Mutations in a minibinder designed against an archaeal PadR family transcriptional regulator

The target was a PadR family transcriptional regulator from Archaea.

Target sequence: MELARYTVRGLIGSVILHLLYRNPMHGYEIVNRIKELTGHSFGPGTIYPILYRMEEHGLIKSSWKKIGKRRMIKLYSLTEKGVETLNELKVLWREKLVKLIHSIIGH

Starting binder sequence: MSEILQKAGEIAYKYRHDLEALERHVDDTLANPEASPAEKLIAILGLFLGIMNRALGFNEELDQQ

Predicted complex (target, then binder):
């Protein structure tokens, strides 16, 4: 259980960073996009705690957006720390993926 | 959850307190001719997960149990 949560949080957190890098999103848009990308339906009971933790640790922030005369929705967006974390992941992936490819083709 | 992700999570958890050591493990695995392509991918994914869980502060909380 503890290891599975460790893995799921890490994976979902990285997907949320990627999604929010493209544009700010409200919570159930994030839930739907994660289902589309992973092929798994992670319910709000899994996703919203991860969003809360990401905001608590300064990776994302929320703001209120007006969508009519009397209605507001909560939008999530990346912070500078969130962008830095995503960039670290991208650099890591590029560097190690190149090495993996060379190891496969014998160079 | 796939076997690749499970094994990647195991590596990330093992090295959760020393990501520099995890990166060295990844580089050693990539350079090892005896390591399969799957083992190399698992190692890379492990480092990916380790970085993310450090950013979430999750590595410290797991040790408090």
């Amino acid at each position: 259980m503890e290891l599975a949560r460790y893995t799921v949080r890490g994976l979902i957190g990285s997907v949320i960073l990627h999604l929010l890098y493209r544009n700010p999103m409200h919570g159930y848009e994030i839930v739907n996009r994660i289902k589309e990308l992973t092929g798994h339906s992670f319910g709000p009971g899994t996703i919203y705690p991860i969003l809360y933790r990401m905001e608590e640790h300064g990776l994302i922030k929320s703001s209120w957006k007006k969508i009519g005369k009397r209605r507001m929705i909560k939008l999530y967006s990346l912070t500078e720390k969130g962008v830095e974390t995503l960039n670290e992941l991208k650099v890591l992936w590029r560097e190690k993926l190149v090495k993996l490819i060379h190891s496969i083709i014998g160079h | 959850m796939s076997e690749i992700l499970q094994k990647a999570g195991e590596i990330a958890y093992k090295y959760r307190h020393d990501l520099e050591a995890l990166e060295r493990h990844v580089d050693d695995t990539l350079a090892n001719p005896e390591a399969s392509p799957a083992e190399k991918l698992i190692a890379i994914l492990g480092l990916f997960l380790g970085i993310m869980n450090r950013a979430l502060g999750f590595n410290e909380e797991l040790d408090q149990q």

Nothing was measured in the laboratory: all structures were computed, and each mutation's effect was judged from a model's assessment of the predicted interface.

1. The variant R54K, in binder helix 3, was neither a better nor a poorer predicted binder than the starting design, which remained the baseline. The arginine had formed a salt bridge with target E88, whereas the lysine, although also positive, made no lasting contact with the target. The bridge therefore appeared to contribute little.

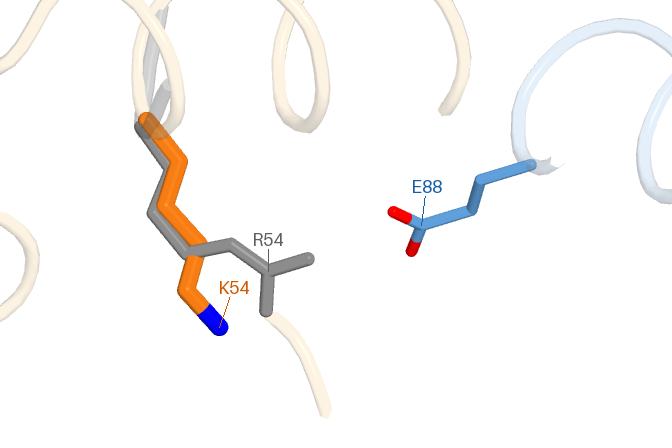
The binder mutation R54K beside target E88, with the old side chain in gray, the new one in orange and target residues in blue. Dashes in these pictures mark polar contacts in a single prediction; some don't hold up in repeat predictions, and the text doesn't count them.

2. E23Q, in binder helix 2, left predicted binding about the same and was not kept. The glutamate had rested against target K96 and formed a salt bridge with it, but also lay near the like-charged target E95. The neutral glutamine only grazed K96. Removing an attraction and a repulsion together may have had little net effect, or neither may have mattered much.

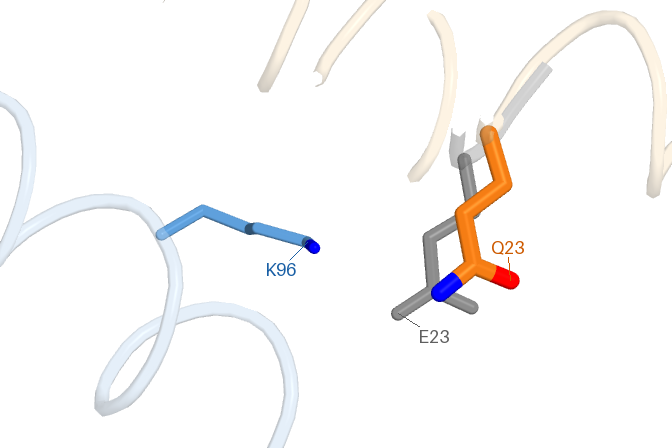
The binder mutation E23Q, shown with target K96.

3. With L41I, in helix 3, the design was a comparable predicted binder, and the baseline stood. The leucine had lain against target L100, which the isoleucine scarcely reached. Isoleucine is equally hydrophobic but branches closer to the backbone, and in this background the looser contact carried no evident cost.

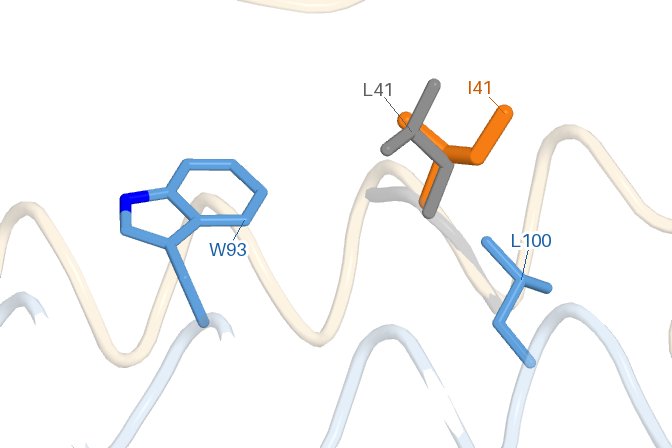
The binder mutation L41I, shown with target W93 and L100.

4. K40R, also in helix 3, gave a poorer predicted binder and was discarded. The lysine had leaned on target L100 and S103 and hydrogen-bonded to the serine. Arginine kept that bond and the L100 contact but no longer packed against S103. Binder E23 also lost its packing with target K96, as did binder L30 with target L100. Since the charge was conserved, the bulkier guanidinium group probably disturbed the local fit.

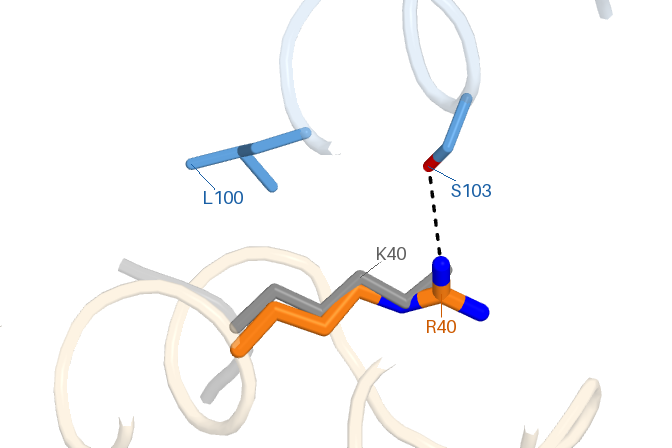
The binder mutation K40R, shown with target L100 and S103.

5. Predicted binding was essentially unchanged by M52V in helix 3, so methionine was retained. Its long, flexible side chain had spread over target G10, G13, S14, L17 and L89, and the shorter valine gave up S14 and L17. Binder L49 and L56 also drew away from target L11 and R9, respectively. The hydrophobic contact that remained with G10, G13 and L89 was apparently sufficient.

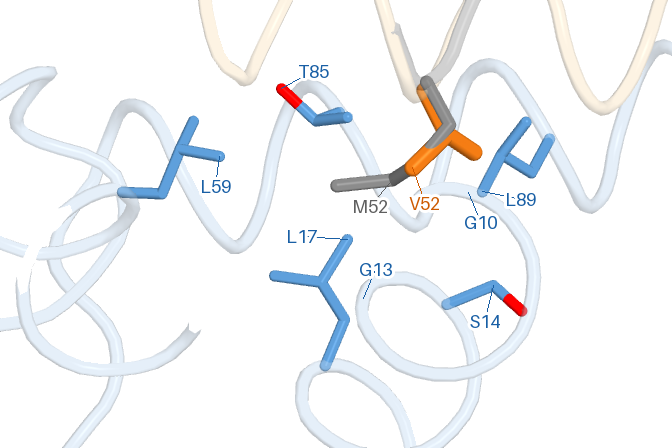
The binder mutation M52V, shown with target residues including G10, G13, S14, L17 and L89.

6. F58Y, in binder helix 4, produced a better predicted binder and became the baseline. The phenylalanine had sat against target Y6 and R9. The tyrosine lay against target R9 and R53 instead, while binder L56 lost its contact with R9. An aromatic ring with a polar hydroxyl may suit a surface lined with arginines better than a wholly nonpolar ring, although no new hydrogen bond was seen.

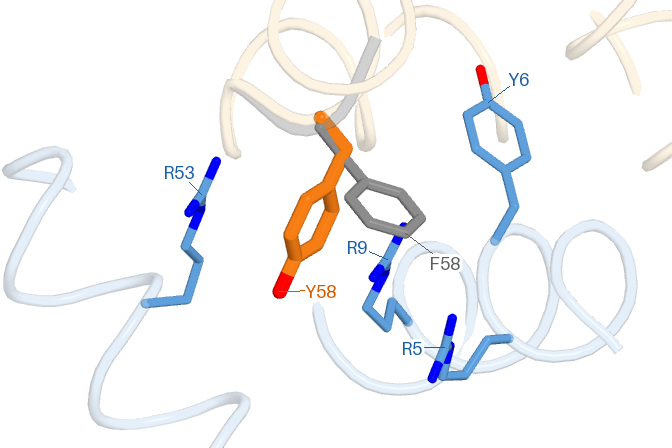
The binder mutation F58Y, shown with target R5, Y6, R9 and R53.

7. The helix 3 variant I44W was a far poorer predicted binder and was rejected. The isoleucine had nestled among target W93, K96 and L100, but with tryptophan the binder could not be placed reliably on the target, so no new contacts could be assigned. The large, rigid indole most likely did not fit the space available.

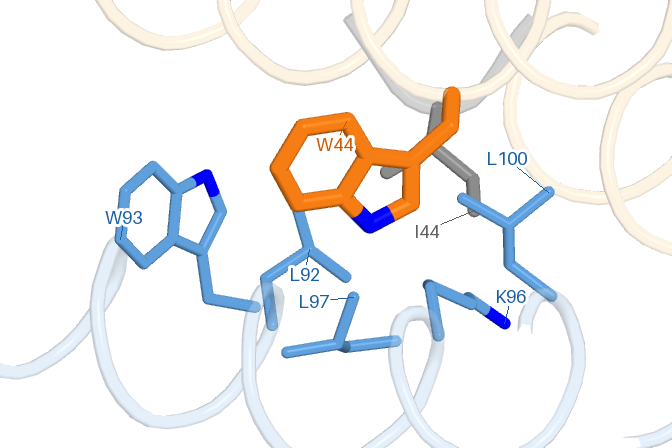
The binder mutation I44W, shown with target L92, W93, K96, L97 and L100.

8. I44V also yielded a poorer predicted binder, though by a smaller margin, and the F58Y baseline was kept. Valine, shorter than isoleucine by a methylene group, still met target W93 and K96 but fell short of L100. A new contact between binder L56 and target R53 did not compensate. Together with the tryptophan result, this suggested that position 44 needed a closely matched volume.

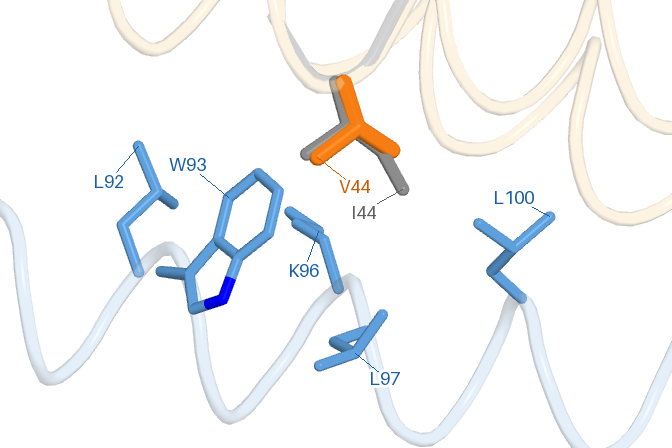
The binder mutation I44V, shown with target L92, W93, K96, L97 and L100.

9. Introducing L41D made the design a much poorer predicted binder, and the mutation was dropped. In the baseline, the leucine had rested on target W93. With aspartate, the model found no dependable arrangement of the complex. A short, charged side chain would be costly to shield from water against this hydrophobic surface, and aspartate also favors helices less than leucine does.

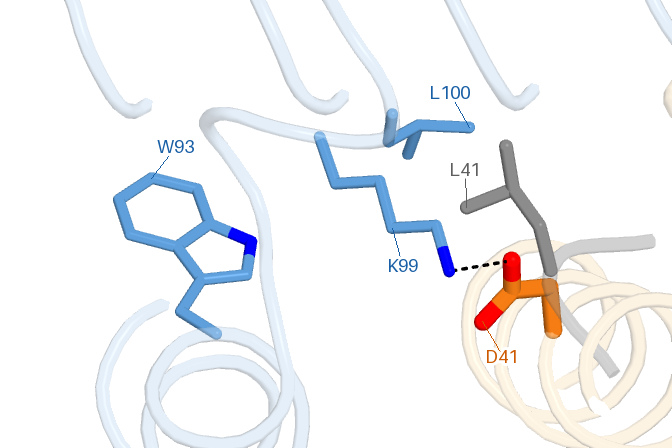
The binder mutation L41D, shown with target W93, K99 and L100.

10. A better predicted binder resulted from F48H in helix 3, which joined F58Y in the baseline. The phenylalanine had packed against target S14 and L89. Histidine preserved that packing and added hydrogen bonds to target S14 and W93. Elsewhere, the backbone of binder A12 gained a hydrogen bond to target Y6, and binder Y13 and M52 gained contacts with target E2 and L89, respectively. The imidazole plausibly helped by remaining a flat ring while offering partners to the serine hydroxyl and the indole NH.

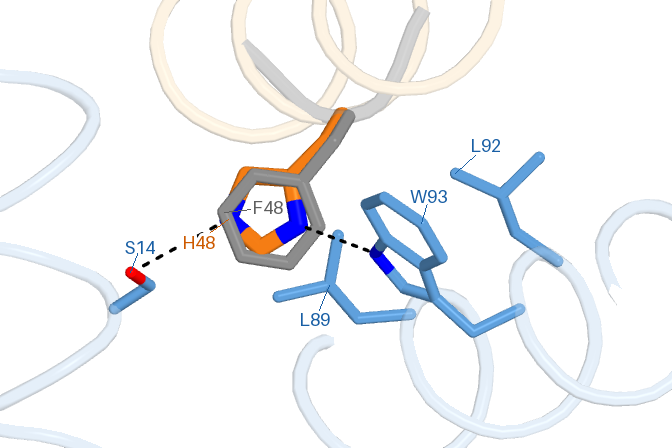
The binder mutation F48H, shown with target S14, L89, L92 and W93.

11. L45K, in helix 3, gave an equivalent predicted binder and was not carried forward. Lysine lay against target W93 as leucine had, although binder L49 lost touch with target L11 and binder M52 with target L89. The long hydrocarbon portion of lysine may have stood in for leucine while its charged tip stayed in solvent.

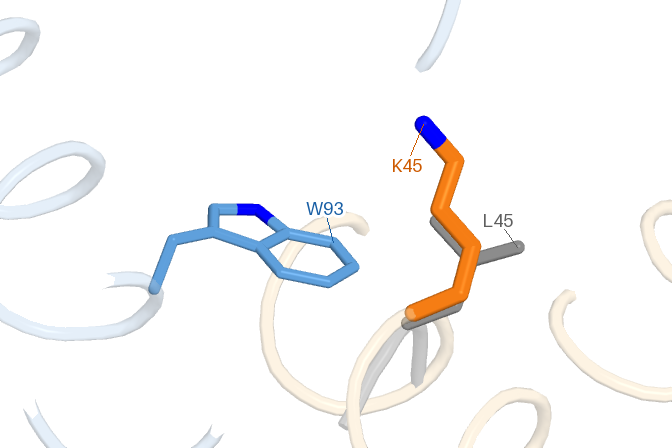
The binder mutation L45K, shown with target W93.

12. The variant L56H, at the end of helix 3, proved a poorer predicted binder and was set aside. The leucine had contacted target R9, R53, M54 and L59, with its backbone hydrogen-bonded to target R53 and H57. Histidine kept R9, M54 and the bond to H57, but lost L59 and both the packing and the bond with R53. Binder L49 newly touched target T7. A flat, polar ring seemed to fill this site less well than a branched aliphatic group.

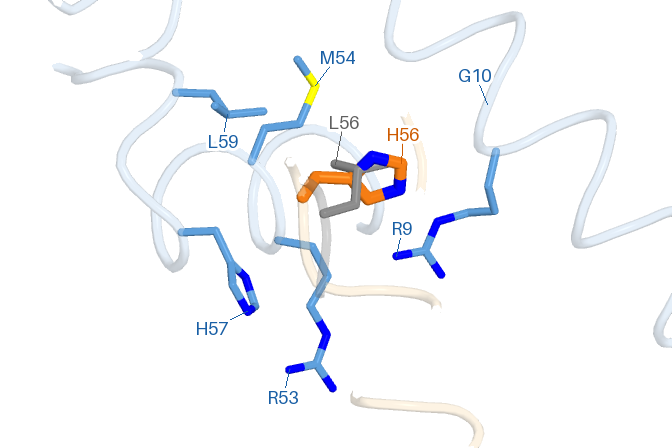
The binder mutation L56H, shown with target residues including R9, R53, M54, H57 and L59.

13. R54D made no appreciable difference to predicted binding, and the baseline was unchanged. The arginine's salt bridge with target E88 disappeared, the aspartate found no stable partner, and binder Y13 slipped away from target E2. That even a charge reversal was tolerated supported the inference from R54K that this bridge was dispensable.

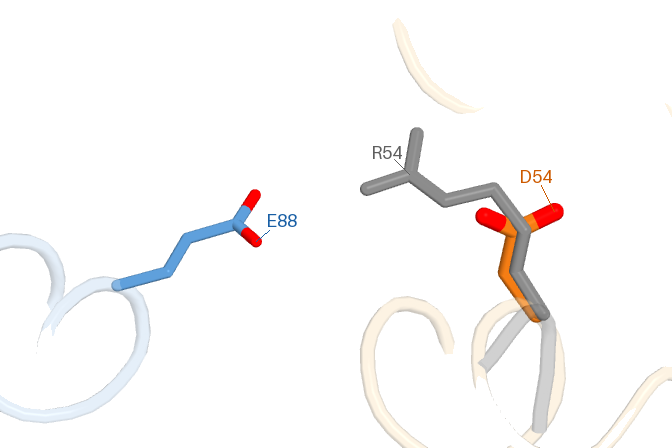
The binder mutation R54D, shown with target E88.

14. L47E, in helix 3, made for a better predicted binder and was added to the baseline alongside F48H/F58Y. The leucine had lain against target L92. Glutamate maintained this contact and also formed a salt bridge with target K96, so the gain probably came from adding a complementary charge without sacrificing packing. More distant changes may also have contributed: binder L49 reached target T7 and binder E61 packed and hydrogen-bonded with target Y6, while binder E10 left target L3 and binder A12 left Y6.

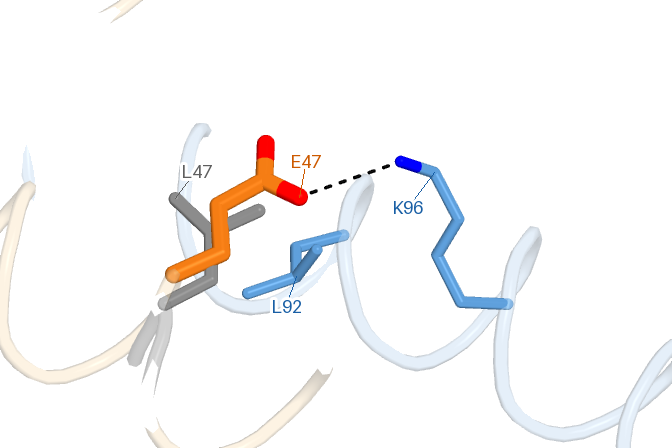
The binder mutation L47E, shown with target L92 and K96.

15. With G57A, in the loop between binder helices 3 and 4, the design became a far poorer predicted binder, so glycine stayed. Alanine preserved the backbone hydrogen bond to target R53 and added contact with target H57. However, the backbone of binder L56 lost its bond to H57, and binder E61 lost its hold on target Y6. New contacts from binder E10, L49 and N53 did not offset this. Glycine can adopt backbone angles that are unfavorable for alanine, and this turn may have depended on them.

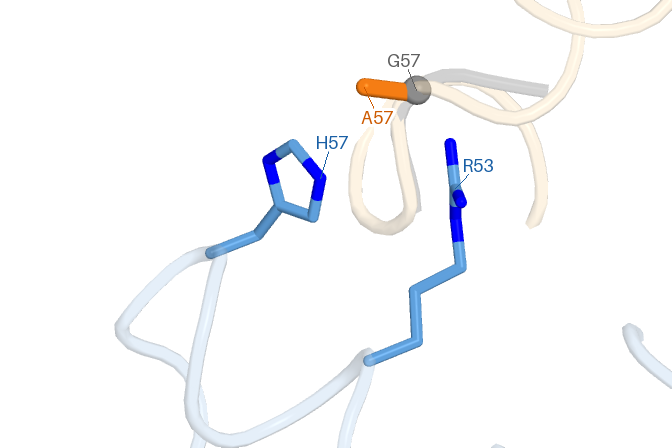
The binder mutation G57A, shown with target R53 and H57.

16. The helix 2 variant E23K was about as good a predicted binder as the baseline and was not adopted. In this background the glutamate made only marginal contact with target K96, and the same was true of the lysine. With acidic, neutral and basic residues all tolerated, position 23 appeared to be peripheral.

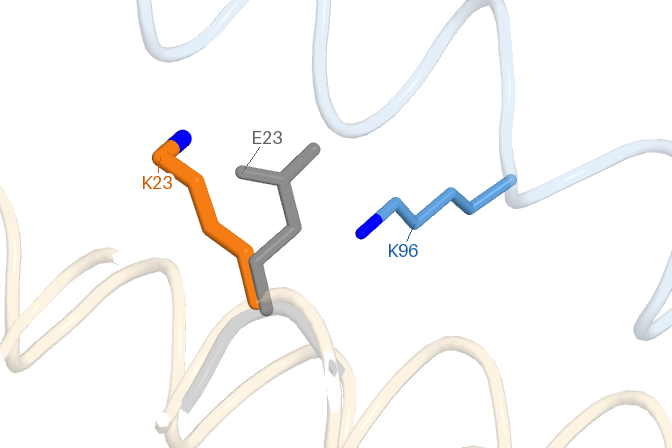
The binder mutation E23K, shown with target K96.

17. L41I, now made on the L47E/F48H/F58Y baseline, gave a poorer predicted binder and was rejected. Here the leucine had spanned target W93 and L100, while isoleucine reached only L100. Binder I44, L49 and E61 lost interactions with target L100, T7 and Y6, respectively, although helix 1 gained contacts with target L3 and Y6. The same mutation had been neutral in the starting design, where the leucine did not pack against W93, so its cost may have depended on having that contact to lose.

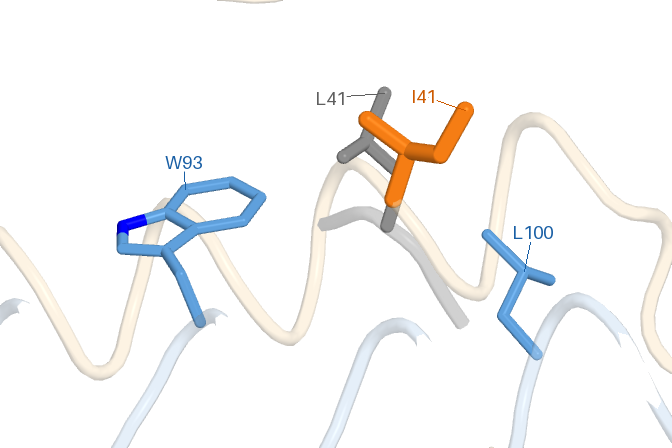
The binder mutation L41I in the L47E/F48H/F58Y background, shown with target W93 and L100.

18. L56F resulted in a poorer predicted binder, and leucine was retained. Phenylalanine kept the leucine's contacts with target M54 and L59 and the backbone bonds to target R53 and H57, and extended to target G13 and I50. Binder H48 gained packing with target W93, but binder L41 lost it, binder L30 parted from target K99, and binder K40 lost its bond to target S103. The larger ring may have nudged the binder enough to loosen the opposite end of the interface. As with histidine, a ring did not substitute for leucine.

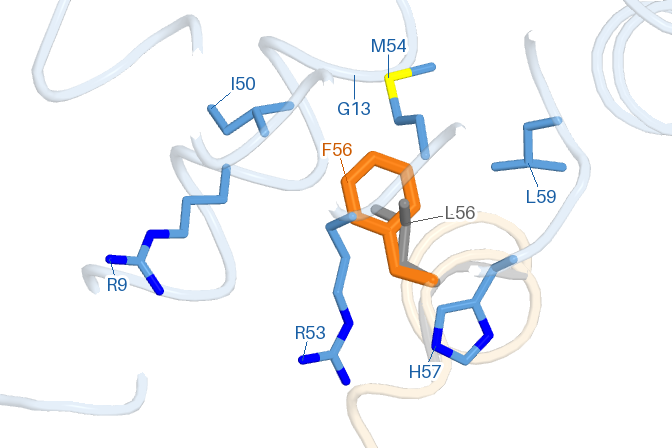
The binder mutation L56F, shown with target residues including G13, I50, R53, M54, H57 and L59.

19. The variant H48L was a far poorer predicted binder and was not kept. The histidine's hydrogen bonds to target S14 and W93 vanished, along with its packing against S14 and L89, and leucine settled against target L92 and W93 instead. The binder shifted on the target, with its M1, L5 and L30 losing target A4, L11 and K99, respectively. Leucine offers neither the flat ring shared by phenylalanine and histidine nor the polar atoms of histidine, which may together have held the binder in register.

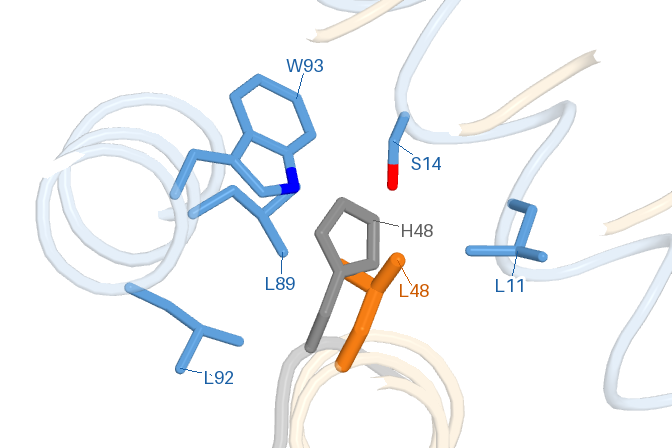
The binder mutation H48L, shown with target L11, S14, L89, L92 and W93.

The best design overall carried L47E/F48H/F58Y. It was a far better predicted binder than the starting design, and its interface was modelled with confidence.

Final binder sequence: MSEILQKAGEIAYKYRHDLEALERHVDDTLANPEASPAEKLIAILGEHLGIMNRALGYNEELDQQ

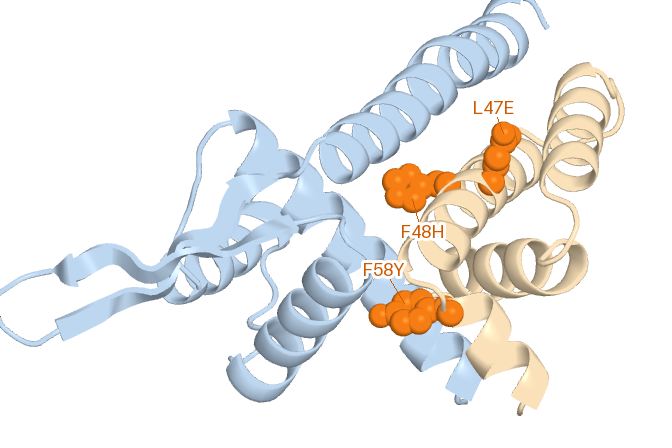
The final complex, with the target in pale blue, the binder in pale orange and the side chains that differ from the start as orange spheres.

For this target, the predictions favored an interface carried mainly by binder helix 3, with closely fitted hydrophobic side chains against the target's W93 and L100. Leucine suited binder position 41 and isoleucine position 44, with lysine preferred to arginine at position 40, beside target S103. Polar groups were favored where they kept packing and met a suitable neighbor: histidine at 48 for target S14 and W93, glutamate at 47 for target L92 and K96, and tyrosine at 58 against target R9 and R53. At the end of helix 3, the predictions favored leucine at 56, against target M54 and L59, followed by glycine at 57, with the backbone there bonding to target R53 and H57.

Binder positions 23 and 54 tolerated even charge reversal, while 45 accepted lysine and 52 accepted valine, though none of these improved predicted binding. The predictions argued most strongly against tryptophan at 44, aspartate at 41, leucine at 48 and alanine at 57. They also disfavored valine at 44, a ring at 56 and, once the other mutations were in place, isoleucine at 41.